The target was a phage tail assembly protein from Arcobacteraceae, possibly a single domain of it.

Target sequence: MNSKNKKTVAYLGDQKLELSTPLKIGGKDITEIVIKEPKVKDLKAVSHIKDDLEQTITLIANKSGFTIDEVEDFPTHIYMKLQELVKPFLS

Starting antibody Fv, numbered sequentially along each chain: VH: QVQLQQSGAELVRPGTSVKVSCKASGYSITDGLMQWIKQRPGQGLEWIGVIFPDLDLTDYNANFKGKATLTADKSSSIVYMQLSSLTSDDSAVYFCAREVYLGSVISFYWGQGTTLTVSS VL: DVVMTQTPLSLPVSLGDQASISCSSSQSIKEFLNFNSLHWYLQKPGQSPKLLIYKISKRASGVPDRFSGSGSGTYFTLKISRVEAEDLGVYFCSQTDLMSWTFGGGTKLEIK

Predicted structure:
Amino acid sequence: MNSKNKKTVAYLGDQKLELSTPLKIGGKDITEIVIKEPKVKDLKAVSHIKDDLEQTITLIANKSGFTIDEVEDFPTHIYMKLQELVKPFLS
Amino acid sequence: QVQLQQSGAELVRPGTSVKVSCKASGYSITDGLMQWIKQRPGQGLEWIGVIFPDLDLTDYNANFKGKATLTADKSSSIVYMQLSSLTSDDSAVYFCAREVYLGSVISFYWGQGTTLTVSS
Amino acid sequence: DVVMTQTPLSLPVSLGDQASISCSSSQSIKEFLNFNSLHWYLQKPGQSPKLLIYKISKRASGVPDRFSGSGSGTYFTLKISRVEAEDLGVYFCSQTDLMSWTFGGGTKLEIK
């Protein structure tokens, strides 16, 4: 087997954010948020949204299983960590 | 108040290693990415690499693979950059930096820089 | 690898002049999710770079409206409508591309 130049692409899989203080959402205490790895169709589904924040919130909602209203109620610091978790998927 | 405080200037001999620190305050380094940048005297800015401590992820500019190693102490909120096999080409100011997004607003935070001088 | 090319390398001006600095990239820059964009910095001697313009055309907090940015695709421009003494220094364009950054070579704005 002769390979001139082989690049290894790591499969990242779903990413988790563990919460030190539970979020209360819909009467449940949430201790972790899981972001599923986006597919091209997930990016396409939000491509029509013009407002940058709305676009990112919608992608996170779609891949975490929370509603948009629920994501909008996340503490800003938690939301910003979720934004950082998305970057490795797209790099 | 987000601040990135870097360790002091270093004067070192060729062939040795050096470790530069960047301490974050006003946030935790587990909150996201931290970038490292090189600037030789009178020259432009060159991206070295990035670390995401919470995910144990690093990525490097090809020119710095094997030269720079990024590590973190999450409990102290400090990122380290080690430079190995030092030569005069490594003499530069080194910056840590971070970007923070909220909607269409992006904020950039830079450390004050650490001057490294490699001389015989 | 993305290459960012700035022109001119040096830009001598008189106070009150209009100044224009260009940055071109070897690959098209398409903004998506705030993760891929172009920014402008000013660096004074002995200081860290200071953000002027982010996301091509948005002024950073405290930046006067005499600074403006524009462009798309592979070609971007920073303009200063009336240069003041505090505007002197080296200007850099920068691309943020997901996890990585790329910089232009710099343009020194200096008095004739």

All structures and binding effects described here were predicted by computation, and none was measured in a laboratory.

## Mutant 1

VL L98S, in CDR-L3, was predicted to improve binding greatly. Leu98 had rested against target Leu90 and Ser91. Ser98 kept the Leu90 contact, reached Lys87 and hydrogen-bonded to the backbone of all three residues. A small hydroxyl probably suited this exposed backbone better than a bulky hydrocarbon. VL Phe32 also gained contact with target Val46 and Ser47, and VL Leu33 with Leu90. This mutant became the parent sequence.

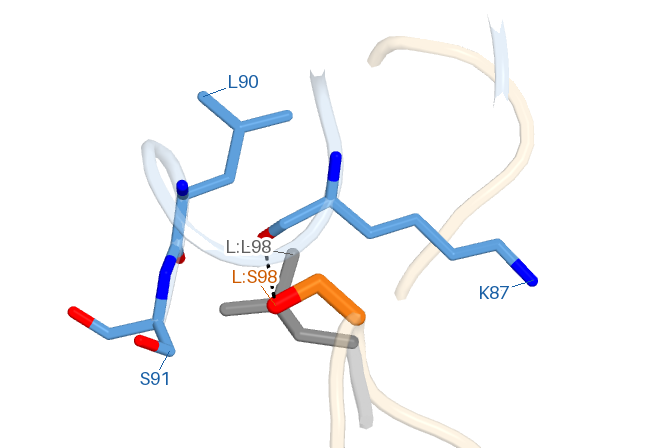
VL L98S beside target Lys87, Leu90 and Ser91, with the old side chain gray, the new one orange and target residues blue. Only one of the repeated predictions is pictured each time, with dashes for its possible hydrogen bonds; the text counts only contacts that most of the models share.

## Mutant 2

Together, VH L55I, L102Y and S104K were predicted to be neutral. In CDR-H3, Tyr102 lay against target Met80, whereas Leu102 had met Tyr79. Ser104 had only grazed target Asp52, but the longer Lys104 formed a salt bridge with Asp51 and leaned on Leu53. Position 55, in CDR-H2, remained marginal.

Two changes may have offset the gains: VH Tyr101 lost its backbone hydrogen bond to target Gln83, and VL Glu31 came near the like-charged Asp52. The parent sequence was kept.

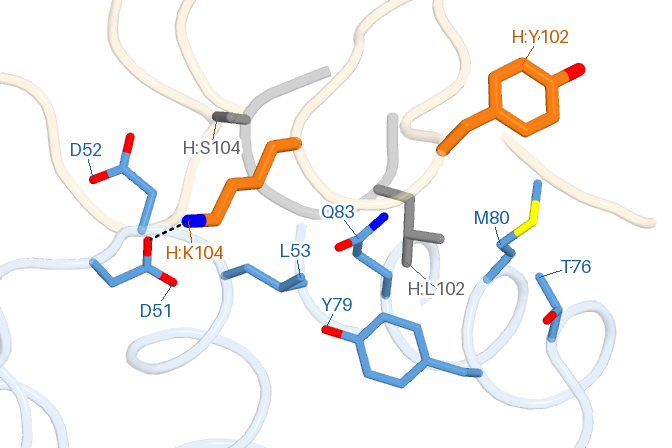
VH L102Y and S104K with target Asp51, Asp52, Leu53, Tyr79 and Met80.

## Mutant 3

With VH Y101I, L102Y and S104K, all in CDR-H3, the modelled interaction got stronger. Tyr102 and Lys104 repeated their contacts from mutant 2, and VL Glu31 again approached target Asp52. Ile101 gave up the tyrosine's contact with target Lys87 but preserved both the packing and the backbone hydrogen bond at Gln83. VL Asn34 gained a backbone hydrogen bond to target Thr56.

Adding the salt bridge without losing the Gln83 bond may explain the advantage, although no substitution was tested alone. All three entered the parent sequence.

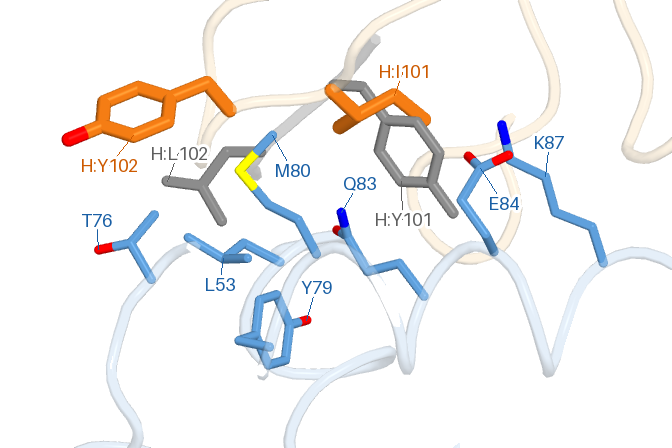
VH Y101I and L102Y with target Tyr79, Met80, Gln83 and Lys87.

## Mutant 4

VH L33Y and V100T with VL L33I were predicted to be severely damaging. The mutant could not be placed reliably on the target, so only the old contacts offered clues. VH Leu33, in CDR-H1, had touched target Lys87 and made a backbone hydrogen bond to Glu84, while VH Val100 had merely brushed Met80. VL Leu33, in CDR-L1, had nestled among target Gln55, Thr56, Leu59 and Leu90. A larger ring or altered branching might have disturbed either leucine site. The parent sequence stood.

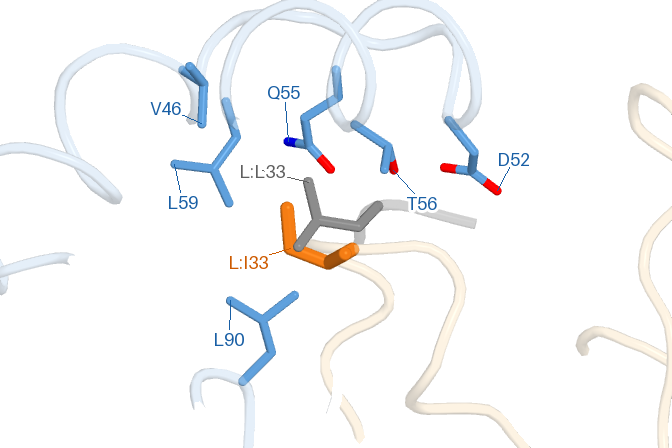
VL L33I with target Gln55, Thr56, Leu59 and Leu90.

## Mutant 5

The combination of VH L55I with VL N34S and A60Q was predicted to be beneficial. In CDR-L1, Asn34 had touched target Asp52 and hydrogen-bonded to Thr56 and Gln83, whereas the smaller Ser34 bonded only to Thr56. VH Ile55 had a looser hold on target Leu85 than the leucine had, and VL position 60, in CDR-L2, made no lasting contact in either form. These sparser contacts did not explain the gain. All three substitutions were carried into the parent sequence.

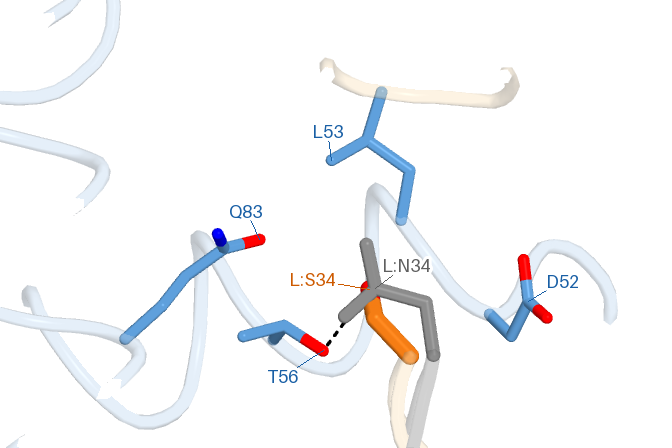
VL N34S with target Asp52, Thr56 and Gln83.

## Mutant 6

VL F32L, in CDR-L1, was predicted to impair binding sharply. The phenylalanine ring had covered target Val46, Ser47 and Gln55, but leucine only skimmed Gln55 and Leu90. VL Leu33 also lost target Leu59, and VL Phe35 lost Val86. New hydrogen bonds from VL Ser34 and Ser98 did not compensate, nor did relief of the like-charge pairing at VL Glu31. The helical surface apparently needed the ring's breadth as well as its hydrophobicity, and Phe32 stayed.

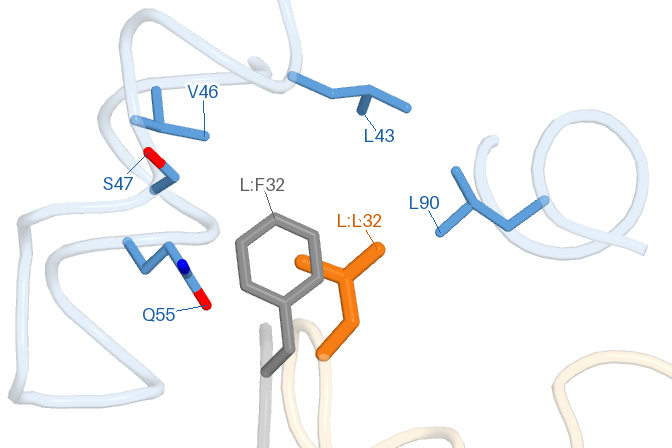
VL F32L with target Val46, Ser47, Gln55 and Leu90.

## Mutant 7

The modelled interaction became much weaker with VH F52L, I55V and Y102D. No dependable binding arrangement emerged. In the parent sequence, Phe52 of CDR-H2 had lain across target Glu84 and Leu85, Tyr102 had met Met80, and Ile55 had been peripheral. Removing two aromatic rings, and putting a charge beside a nonpolar methionine, plausibly weakened the packing along this helix. None of the substitutions was kept.

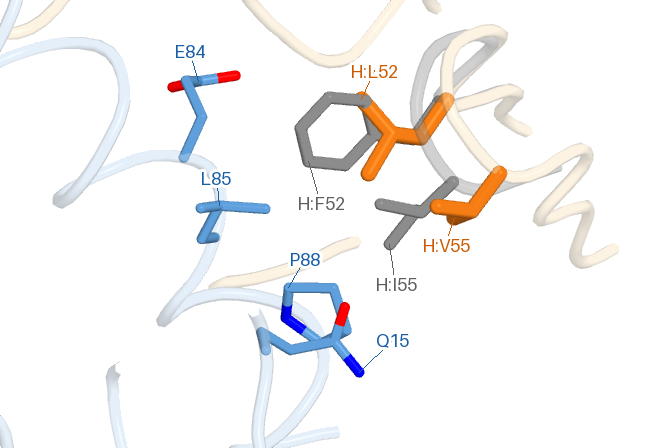
VH F52L and I55V, laid onto the parent's pose, with target Gln15, Glu84, Leu85 and Pro88.

## Mutant 8

VH L33N and F52N with VL K55H were predicted to be highly deleterious. The mutant's position on the target was uncertain. The asparagines replaced hydrophobic side chains that had covered target Glu84, Leu85 and Lys87. In CDR-L2, Lys55 had formed a salt bridge with target Asp52, which a shorter, mostly uncharged histidine would struggle to maintain. Any of these changes could have contributed, and the parent sequence was retained.

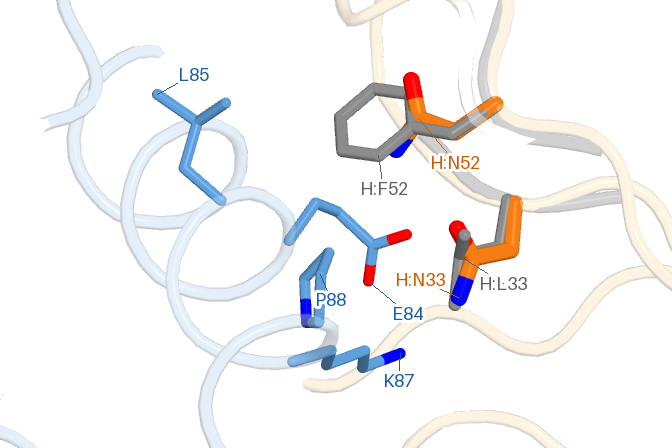
VH F52N and L33N, superposed on the parent's pose, with target Glu84, Leu85 and Lys87.

## Mutant 9

The reversion VL S98L was predicted to be strongly damaging. It left no trustworthy model of the complex. Ser98 had hydrogen-bonded to the backbone of target Lys87, which a leucine side chain cannot do. As in mutant 1, a single substitution showed the preference for serine, probably reflecting both its size and its hydroxyl. Ser98 remained.

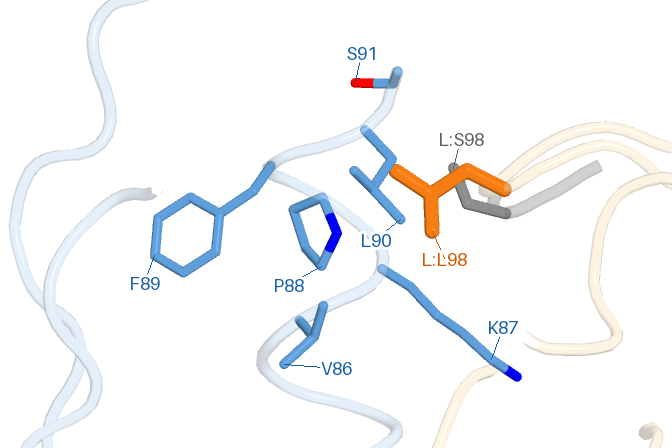
VL S98L, placed on the parent's pose, with target Lys87, Leu90 and Ser91.

## Mutant 10

VH L33D and I55L, combined with VL S98F, were predicted to impair binding markedly. No convincing complex was obtained. Phe98 removed the hydroxyl again and added bulk beside target Lys87 and Leu90. Asp33 might have paired with target Lys87, but it also brought negative charge towards Glu84. The reversion at VH position 55 affected only a fringe contact. The parent sequence was unchanged.

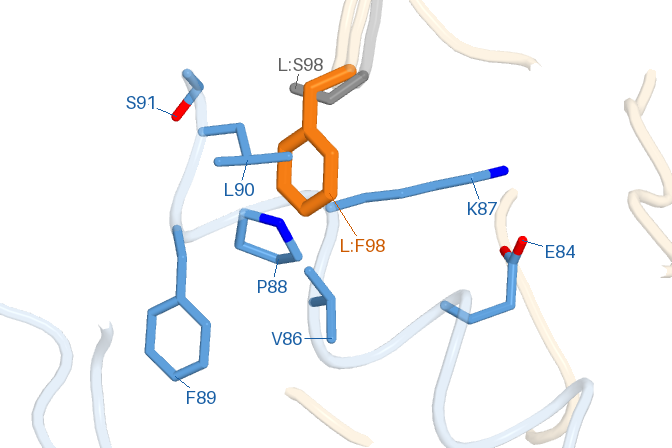
VL S98F, laid onto the parent's pose, with target Lys87, Leu90 and Ser91.

## Mutant 11

For VH D31G, I55L and G103K, the modelled interaction was far weaker. The mutant had no well-defined placement. Gly31, in CDR-H1, could not supply the salt bridge that Asp31 had made with target Lys81. Gly103 had sat at the edge of target Leu53, and lysine may have crowded that spot or restricted the bend of CDR-H3. Leu55 had appeared in earlier parents and seemed a less likely cause. All three were discarded.

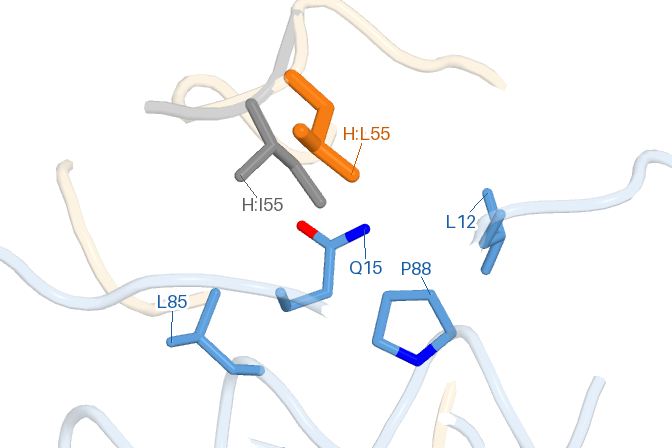
VH I55L, superposed on the parent's pose, with target Gln15, Leu85 and Pro88.

## Mutant 12

VH I101N with VL S34R and F35Y was predicted to be very deleterious. How this mutant would sit was unresolved. Phe35, in CDR-L1, had fitted among target Gln83, Val86, Lys87 and Leu90, where an added hydroxyl might have lacked room or a partner. Arg34 was much larger than the serine bonded to target Thr56, and Asn101 replaced nonpolar packing against Gln83 with an amide. Their effects could not be separated, and the parent sequence was kept.

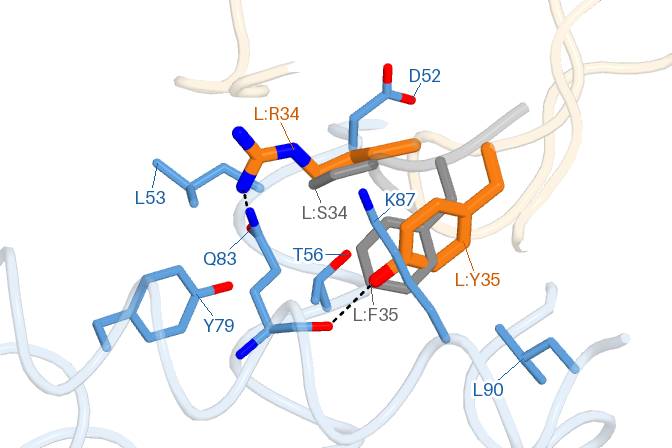
VL F35Y and S34R with target Thr56, Gln83, Lys87 and Leu90.

## Mutant 13

VL K30S, S34N and S98L were together predicted to impair binding. Position 30, in CDR-L1, had no stable contact before or after. Asn34 recovered its contacts with target Asp52 and Gln83. Leu98 still touched target Leu90 but lost the hydrogen bond to Lys87, while VL Leu33 lost Leu90 and VL Met99 lost Ser91. The decline was milder than with S98L alone, suggesting that the other substitutions partly cushioned it. The mutant was not adopted.

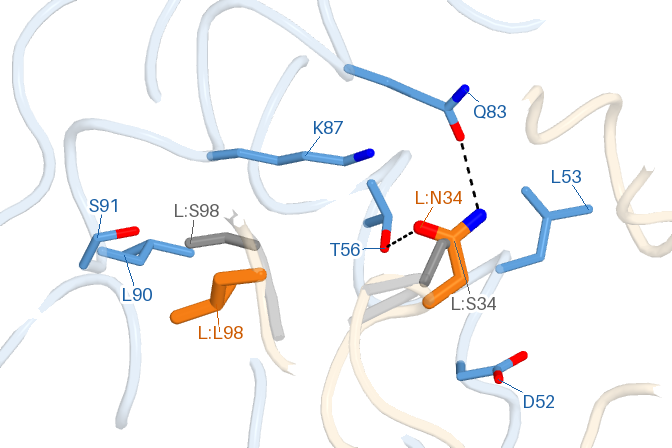
VL S34N and S98L with target Asp52, Thr56, Gln83, Lys87 and Leu90.

## Mutant 14

VH V100W with VL L33I and S34D was predicted to be heavily damaging. It yielded no credible bound structure. Trp100 added a large ring where valine had only brushed target Met80, and Asp34 risked repulsion from target Asp52. Ile33 changed the shape of a well-packed leucine, as in mutant 4, but again was not tested alone. The parent sequence stood.

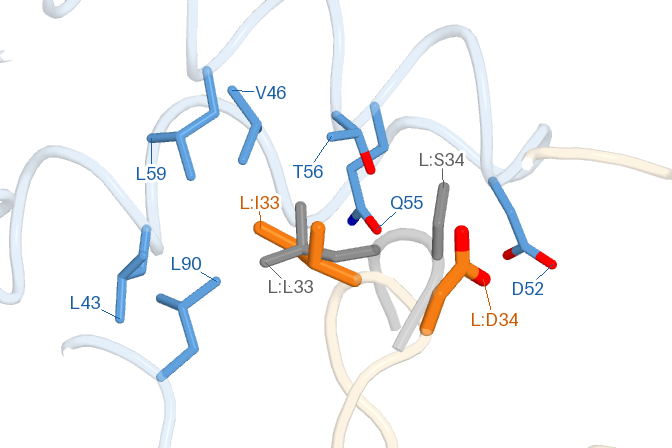
VL L33I and S34D with target Asp52, Gln55, Thr56, Leu59 and Leu90.

## Mutant 15

With VL L33V alone, the modelled interaction weakened greatly. Valine kept the backbone hydrogen bond to target Gln55 and the packing against Gln55 and Thr56, but no longer reached Leu59 or Leu90. VL Phe35 also lost target Val86. Leucine's length and branching probably let it bridge the two helices, a reading consistent with both isoleucine mutants. Leu33 was retained.

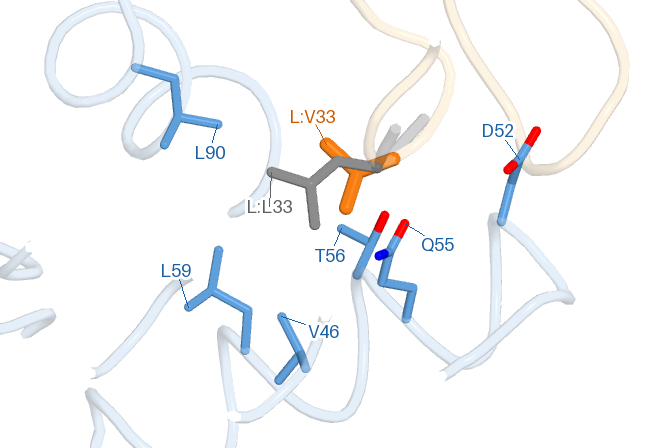
VL L33V with target Gln55, Thr56, Leu59 and Leu90.

## The design and its target

Mutant 5 was the best overall, carrying VH L55I, Y101I, L102Y and S104K with VL N34S, A60Q and L98S. It was predicted to bind far better than the starting design, with moderate confidence in the modelled interface.

Final sequence: VH: QVQLQQSGAELVRPGTSVKVSCKASGYSITDGLMQWIKQRPGQGLEWIGVIFPDIDLTDYNANFKGKATLTADKSSSIVYMQLSSLTSDDSAVYFCAREVIYGKVISFYWGQGTTLTVSS VL: DVVMTQTPLSLPVSLGDQASISCSSSQSIKEFLSFNSLHWYLQKPGQSPKLLIYKISKRQSGVPDRFSGSGSGTYFTLKISRVEAEDLGVYFCSQTDSMSWTFGGGTKLEIK

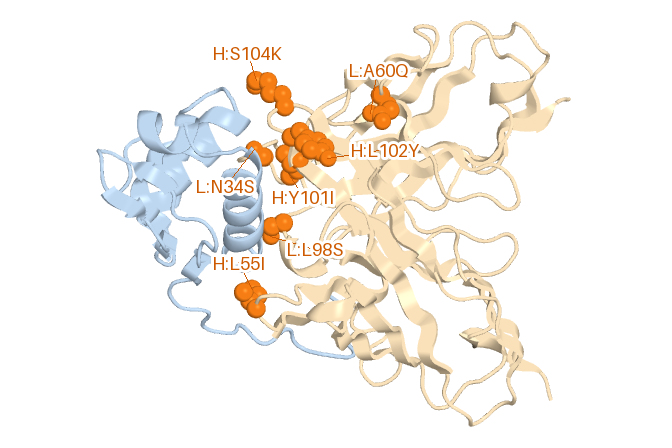
The whole final complex, with the target pale blue, the binder pale orange and side chains that differ from the start as orange spheres.

The predictions most clearly favored three VL residues: aromatic Phe32 over target Val46 and Ser47, Leu33 reaching both Leu59 and Leu90, and a small hydroxyl at position 98 bonding to the Lys87 backbone.

Evidence elsewhere came from combined substitutions or unchanged contacts. The favored design covered the helix from target Met80 to Leu90 with aromatic or nonpolar side chains at VH 33, 52, 57, 101 and 102 and VL 35 and 99, and placed a small polar residue at VL 34 beside Thr56. It also paired opposite charges: VH Asp31 with target Lys81, VH Glu99 with Lys87, VH Lys104 with Asp51, and VL Lys55 with Asp52.

The predictions argued against shrinking VL Phe32 or Leu33 and against bulky hydrophobic residues at VL 98. More tentatively, they disfavored making the packing residues polar, removing salt bridges, or placing a charge at VL 34.